# Minibinder variants against Prevotella TonB

Target, the energy transducer TonB from Prevotella sp. (possibly a single domain): MKTINCIIMLLGMCMTINAQGLKTYSAHISVMKVEKKVEDKVFDVVEQYPSFPGGEGAMFSYISNNLQYPEKAQKNGIQGRVFIKFIVEKDGSISNVEVNRSVDPDLDNEAMRVIKNMPKWNPAKQNGTEVRAYYYVPVAFRLK

Starting binder, 78 residues: KKKIKKILKNIATMLFHLYMRIIDDEDPDFAVEMYATITEIADDDDDDDDDDKIKKIYEYLFIFMFYIIIKIYKKIKK

This is the structural model for those sequences.
């Protein structure tokens, strides 16, 4: 039941893009709001997602430049892509940093460290108002 | 046209977040590469071929959406 609803949402999003993208998209987002709970709500779907200063390219460069391969994992040949889930607050600060997909405890901890040390993001916006939103970042650990 | 690229980038982010919430995939590299490719094309400031860039983004979005649908279907069948 839940998975079928996801497929329907996906197809509906596609039709929205093809038919009347901007207007329909804005209308759907507005209807989904619950006024009384909006201030504390953390959005999964927003009109404007949070962004790292300088864009997604700058974000990946920041991660690459600040990532330190844990020695134990490196010696053991452990590689992978750790997925970190966090909240971007209304002021752009990062909170609730957690591992969404784990690879190895040492890699997970380093990925979280890099995310926690990021500068403030541009916050998400919904109907012109800054909102709290979830974000997912892949952190790749590859050995040469 | 810059507005369209921004909307399409938001949709790619939404699809990637949906993938992350629903699909527990052993090999997520394709989803990450699709997301990264779409966002790189959308963030490109080169205005020479914006119509071609938008067309590429549409093609990649349909492929990514189809990929996600297949993954959801496989998860249901298990």
């Amino acid at each position: 039941m839940k998975t079928i609803n996801c497929i329907i949402m996906l197809l509906g999003m596609c039709m929205t893009i093809n038919a009347q993208g901007l207007k329909t998209y804005s209308a759907h987002i507005s209807v989904m709001k619950v006024e009384k709970k909006v201030e504390d709500k953390v959005f999964d779907v927003v009109e404007q997602y949070p962004s790292f200063p300088g864009g997604e390219g700058a974000m990946f460069s920041y991660i690459s430049n600040n990532l330190q391969y844990p020695e134990k994992a490196q010696k053991n040949g452990i590689q992978g892509r750790v997925f970190i889930k966090f909240i971007v607050e209304k002021d752009g600060s990062i909170s609730n940093v957690e591992v969404n997909r784990s690879v190895d405890p040492d890699l997970d901890n380093e990925a979280m460290r890099v995310i926690k040390n990021m500068p403030k993001w541009n916050p998400a916006k919904q109907n012109g108002t800054e909102v709290r939103a979830y974000y997912y970042v892949p952190v790749a650990f590859r050995l040469k | 046209k810059k507005k369209i690229k921004k909307i399409l980038k938001n949709i790619a982010t939404m699809l990637f977040h949906l993938y992350m919430r629903i699909i527990d995939d052993e090999d997520p590299d394709f989803a990450v590469e699709m997301y990264a490719t779409i966002t790189e094309i959308a963030d490109d400031d080169d205005d020479d071929d914006d119509d071609d860039k938008i067309k590429k983004i549409y093609e990649y979005l349909f492929i990514f959406m189809f990929y996600i649908i297949i993954k959801i279907y496989k998860k249901i069948k298990k």

The site lay across target strands bearing Arg81, Phe83, Asn100, Arg101, Tyr135, Tyr136 and Pro138, and an adjoining stretch from Asp44 to Phe60. The binder faced it with the first two of its three helices. Structures and outcomes alike were computed from predictions rather than measured. Each variant was made from, and compared with, the best design so far, called the incumbent.

Variant 1. Ile76→Val shortened a residue in binder helix 3 that had no consistent contact with the target. The ranking did not move. Valine made no lasting contact either, so the lost carbon probably mattered little to the interface. The starting design remained the incumbent.

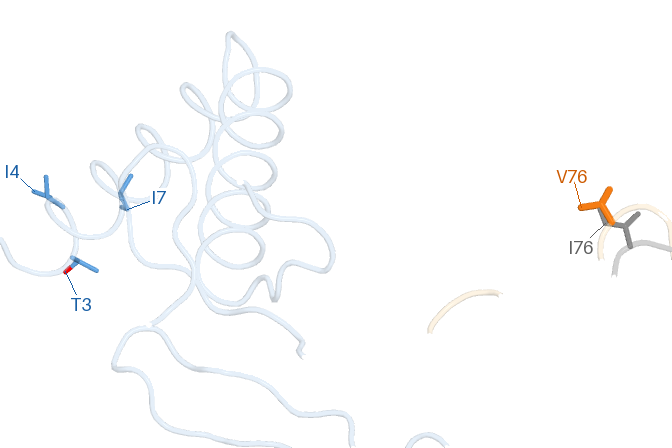
Ile76→Val with target Thr3, Ile4 and Ile7; in all close-ups the old side chain is gray, the new one orange and target residues blue. Dashes in these pictures mark polar contacts in a single prediction; a bond that most other predictions lack is treated as absent in the text.

Variant 2. Asp24→Asn removed a charge from the loop between binder helices 1 and 2, where aspartate grazed target Arg101. The variant ranked higher and became the incumbent. Asparagine only brushed target Asn100 and Arg101. Binder Phe16 gained contact with target Tyr136, while binder Met20 and Ile23 lost their links to target Arg101, and binder Asp29 its salt bridge to target Arg142. These contacts did not clearly explain the gain.

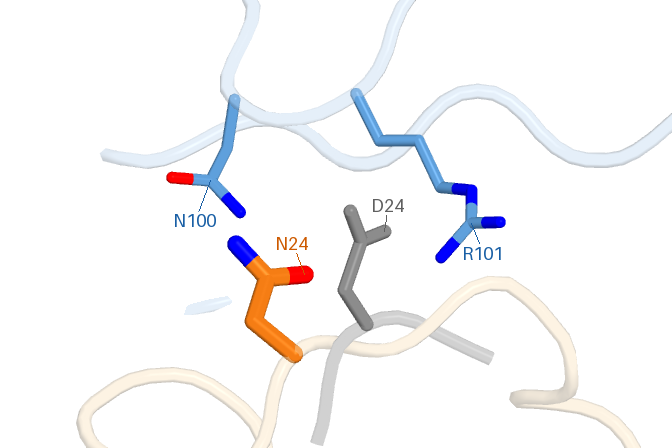
Asp24→Asn with target Asn100 and Arg101.

Variant 3. Arg21→Glu reversed the charge of a binder helix 1 residue that lay against target Asp44. This was expected to hurt and was dropped. Glutamate touched target Asp44 and Tyr136, but brought two negative charges together, and their repulsion was the likely cost.

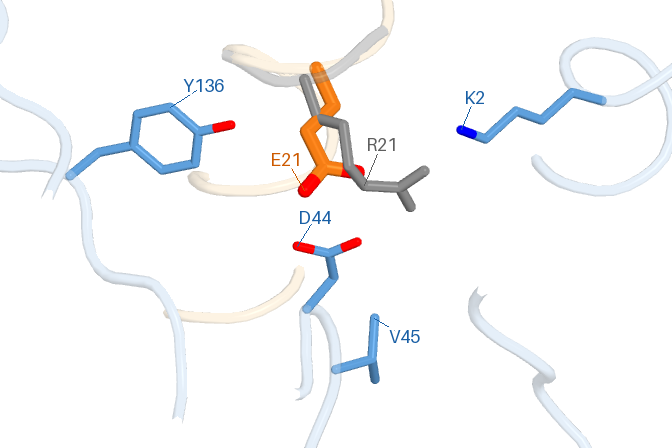
Arg21→Glu with target Lys2, Asp44, Val45 and Tyr136.

Variant 4. Glu26→Ser replaced a binder loop residue that formed a salt bridge with target Arg101. It ranked level with the incumbent and was not kept. Serine scarcely reached the arginine, suggesting that the bridge had contributed little, as is common for ion pairs exposed to water.

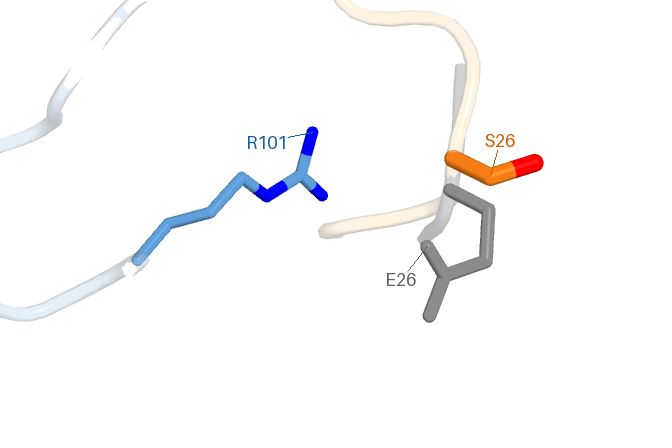
Glu26→Ser with target Arg101.

Variant 5. Phe62→His put a polar ring in binder helix 3, where phenylalanine had no regular partner on the target. The result was a tie, and the incumbent stayed. Histidine hydrogen-bonded to the backbone of target Cys14 and touched target Ile17 and Asn18. Binder Ile4 and Met65 also met this N-terminal segment. The added contacts lay outside the main site and brought no predicted benefit.

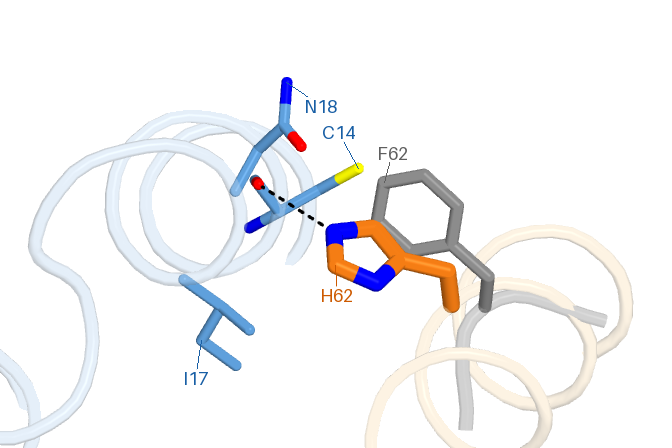
Phe62→His with target Cys14, Ile17 and Asn18.

Variant 6. Met20→Val changed a binder helix 1 residue that rested on target Phe83 and Tyr136. The mutation was expected to help and was carried forward. Valine kept both partners, while binder Asn10 gained contact with target Tyr49 and binder Ala36 with target Phe60. A shorter, less flexible hydrophobic side chain may have let the helices settle closer to the target.

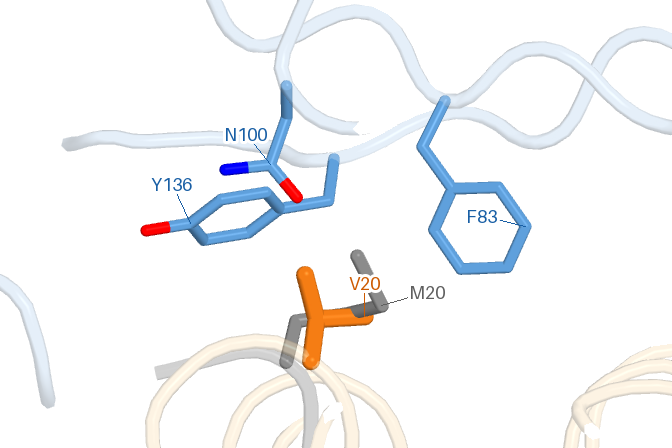
Met20→Val with target Phe83, Asn100 and Tyr136.

Variant 7. His17→Phe altered the binder helix 1 residue nestled among target Tyr49, Tyr135 and Tyr136. It ranked far lower and was discarded. The binder adopted a different pose, with phenylalanine against target Glu56, Phe60, Tyr135 and Pro138. The larger, wholly nonpolar ring apparently could not take histidine's place among the tyrosines.

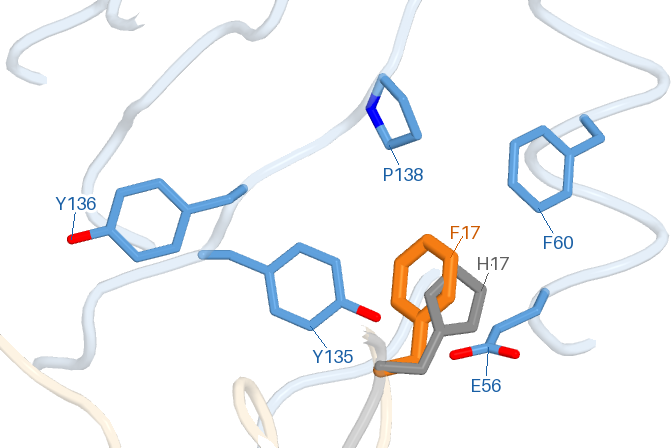
His17→Phe with target Glu56, Phe60, Tyr135, Tyr136 and Pro138, the old binder overlaid on the new pose.

Variant 8. Ala36→Asp introduced a charge in binder helix 2, where alanine sat against target Phe60. This was expected to hurt badly, and the incumbent stood. Aspartate hardly touched the ring. Binder Lys9 lost its salt bridge to target Glu56 and binder Phe16 lost target Tyr136, although binder Tyr35 gained a hydrogen bond to Glu56. A short carboxylate was probably a poor match for an aromatic surface with an acidic neighbor.

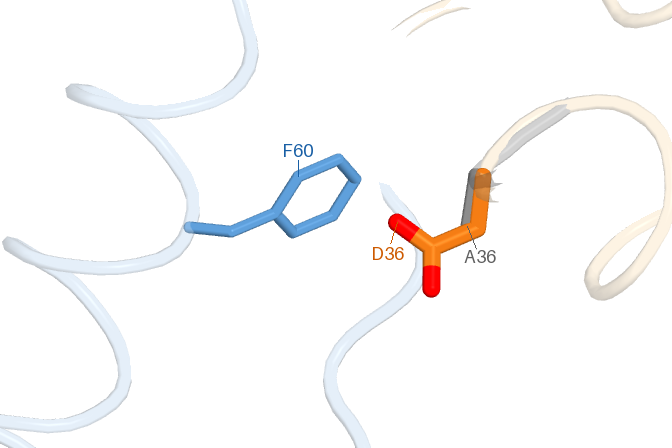
Ala36→Asp with target Phe60, the old binder overlaid on the new pose.

Variant 9. Asp29→Glu lengthened the acid in binder helix 2 that paired with target Arg81. The ranking was essentially unchanged, so aspartate stayed. Glutamate bridged to both Arg81 and Arg142 of the target, but the additional ion pair seemed to add little.

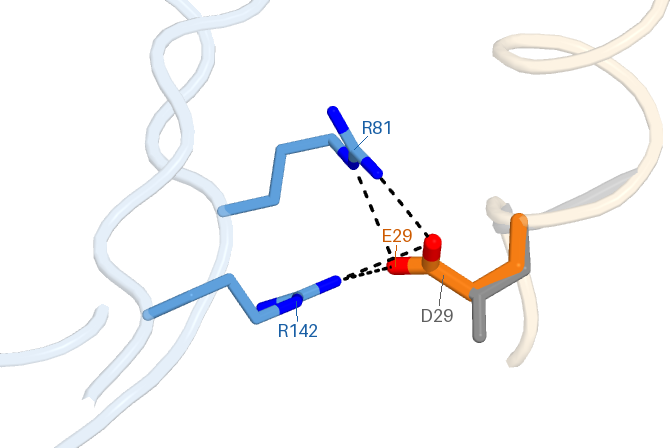
Asp29→Glu with target Arg81 and Arg142, the old binder overlaid on the new pose.

Variant 10. Phe16→Ile removed the binder helix 1 ring that lay against target Phe83, Tyr136 and Pro138. The variant ranked lower and was set aside. Isoleucine held no consistent contact, and the pose shifted. Binder Asn10 lost its packing with target Tyr49, and binder Pro28 traded target Arg101 for Arg81. Hydrophobicity alone seemed insufficient without the ring's reach and flat face.

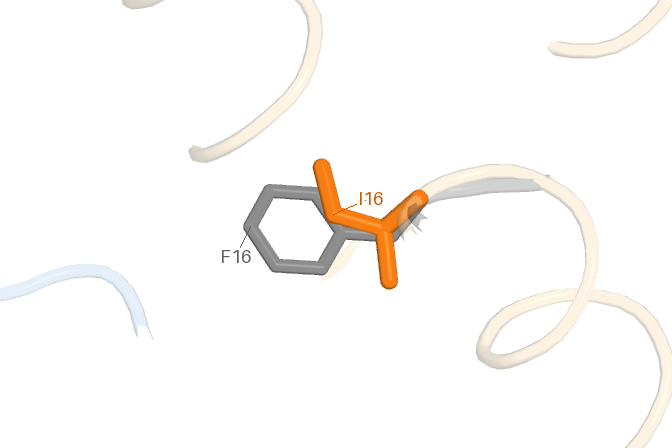
Phe16→Ile with the old binder overlaid on the new pose and no target residue near enough to draw.

Variant 11. Thr13→Ile replaced a small polar residue in binder helix 1 that touched target Tyr49 and Tyr135. It ranked higher and took over as the incumbent. Isoleucine met the same tyrosines, probably offering their rings more nonpolar surface. Binder Met14 gained contact with target Val45, and binder Asn10 picked up target Gln48 while losing a hydrogen bond to the backbone of target Glu47.

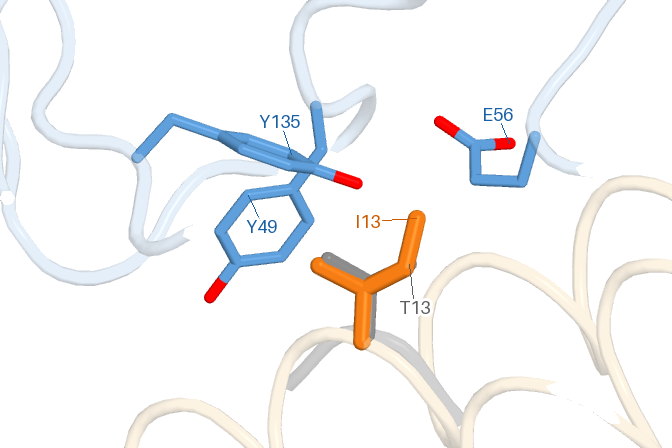
Thr13→Ile with target Tyr49, Glu56 and Tyr135.

Variant 12. Ala36→Lys placed a long, basic side chain where the binder's alanine met target Phe60. It was expected neither to help nor to hurt, and alanine was retained. Lysine kept that contact, though its charge came near target Arg81. Binder Tyr19 lost target Phe83, and binder Pro28 lost target Arg101. Unlike aspartate, lysine could presumably lay a hydrocarbon stem on the ring and hold its charge farther away.

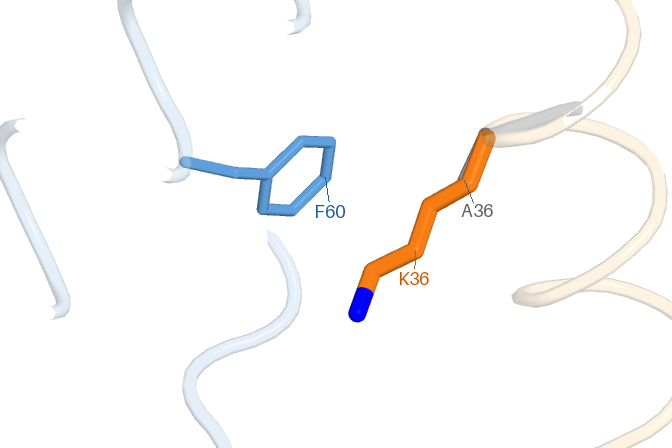
Ala36→Lys with target Phe60, the old binder overlaid on the new pose.

Variant 13. Asp25→Glu extended a binder loop residue whose backbone hydrogen-bonded to target Arg101. The design ranked lower and was not adopted. Glutamate only skimmed the arginine, and the hydrogen bond was gone. Since the charge was unchanged, the shorter aspartate may have supported a loop shape that presented the backbone to Arg101.

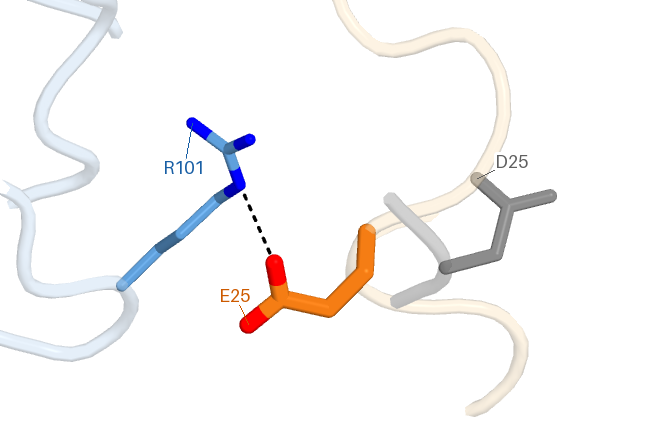
Asp25→Glu with target Arg101.

Variant 14. Pro28→Val changed a residue near the start of binder helix 2 that touched target Phe83 and Arg101. This was expected to hurt, so proline stayed. Valine kept both partners and added target Arg81, leaving the drop unexplained by contacts. Proline's rigid backbone may have helped fix the turn into the helix.

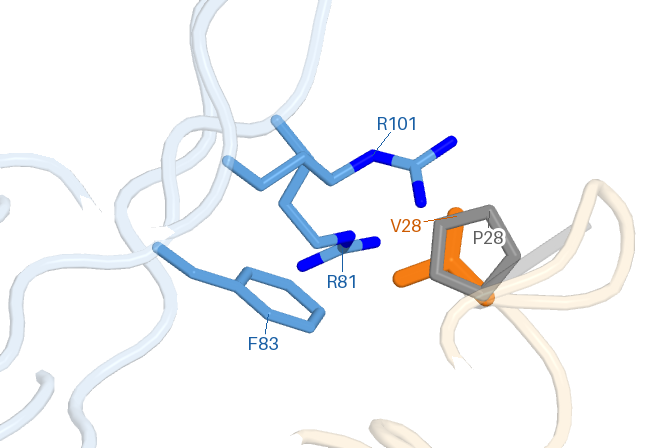
Pro28→Val with target Arg81, Phe83 and Arg101.

Variant 15. Met14→Phe put a ring in binder helix 1, where methionine lay against target Val45 and Tyr49. The two designs ranked about equally, and the incumbent remained. Phenylalanine touched the same pair, suggesting that either large hydrophobic side chain could cover this patch.

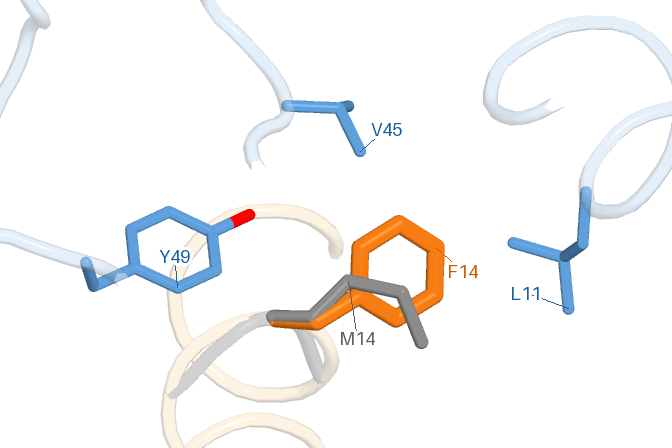
Met14→Phe with target Leu11, Val45 and Tyr49, the old binder overlaid on the new pose.

Variant 16. Asp29→Asn neutralized the binder's salt-bridge partner for target Arg81. It made no appreciable difference to the ranking and was not kept. Asparagine hydrogen-bonded to the same arginine. Taken with the glutamate result, this suggested that a polar partner sufficed, charged or not.

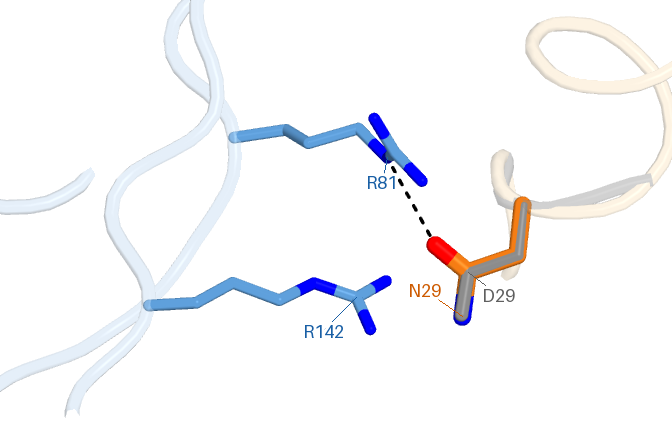
Asp29→Asn with target Arg81 and Arg142, the old binder overlaid on the new pose.

Variant 17. Asn10→Gln lengthened a binder helix 1 amide that touched target Gln48 and Tyr49 and hydrogen-bonded to the Tyr49 backbone. It ranked alongside the incumbent without replacing it. Glutamine kept the hydrogen bond and the Gln48 contact but lost the packing with Tyr49, and binder Tyr19 lost target Phe83. Either amide apparently served as a partner for the backbone.

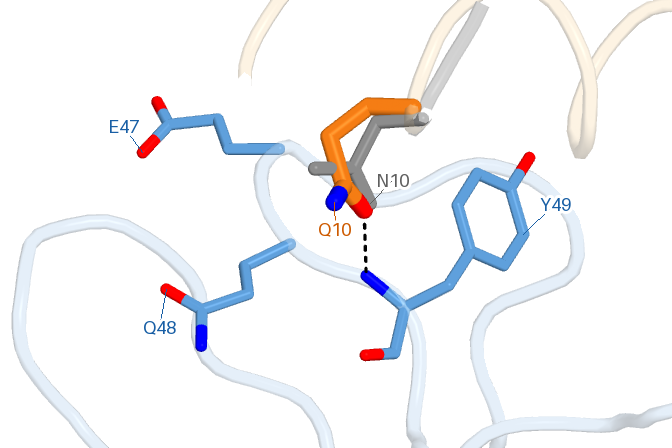
Asn10→Gln with target Glu47, Gln48 and Tyr49.

The best design overall was variant 11, which carried Thr13→Ile + Met20→Val + Asp24→Asn. It ranked far higher than the start, and its interface was predicted with confidence.

Final sequence: KKKIKKILKNIAIMLFHLYVRIINDEDPDFAVEMYATITEIADDDDDDDDDDKIKKIYEYLFIFMFYIIIKIYKKIKK

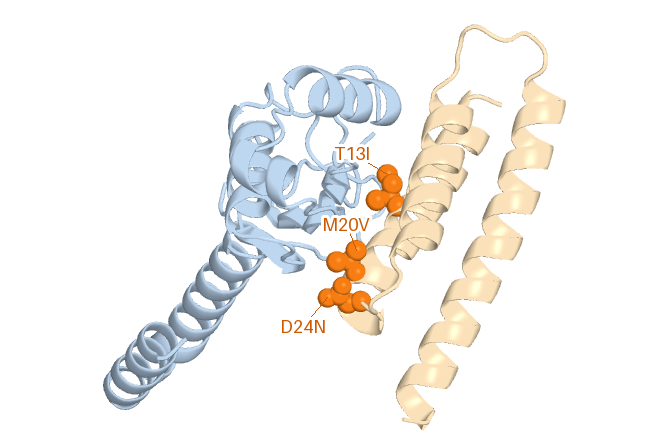
The final complex, with the target pale blue, the binder pale orange and side chains that differ from the start as orange spheres.

## What the predictions favored

The predictions favored close, mostly nonpolar packing of binder helix 1 against the target's aromatic residues. That meant isoleucine rather than threonine at 13 against target Tyr49 and Tyr135, and compact valine rather than methionine at 20 against target Phe83 and Tyr136. Binder position 16 did best with a ring spanning target Phe83, Tyr136 and Pro138, and position 17 with histidine among the three tyrosines. Position 14 accepted methionine or phenylalanine. In helix 2, binder Val32 and Tyr35 also met this surface but were never varied, while position 36 took alanine or lysine against target Phe60.

Around that core, the predictions preferred binder Arg21 beside target Asp44, and Asn24, Asp25 and Pro28 in the turn facing target Arg101. Binder positions 10 and 29 tolerated similar polar side chains. Gaining or losing a salt bridge at 26 or 29 made little difference, as did the helix 3 mutations. The changes to avoid were above all phenylalanine at binder position 17 and aspartate at 36, followed by an acid at 21, isoleucine at 16, glutamate at 25 and valine at 28.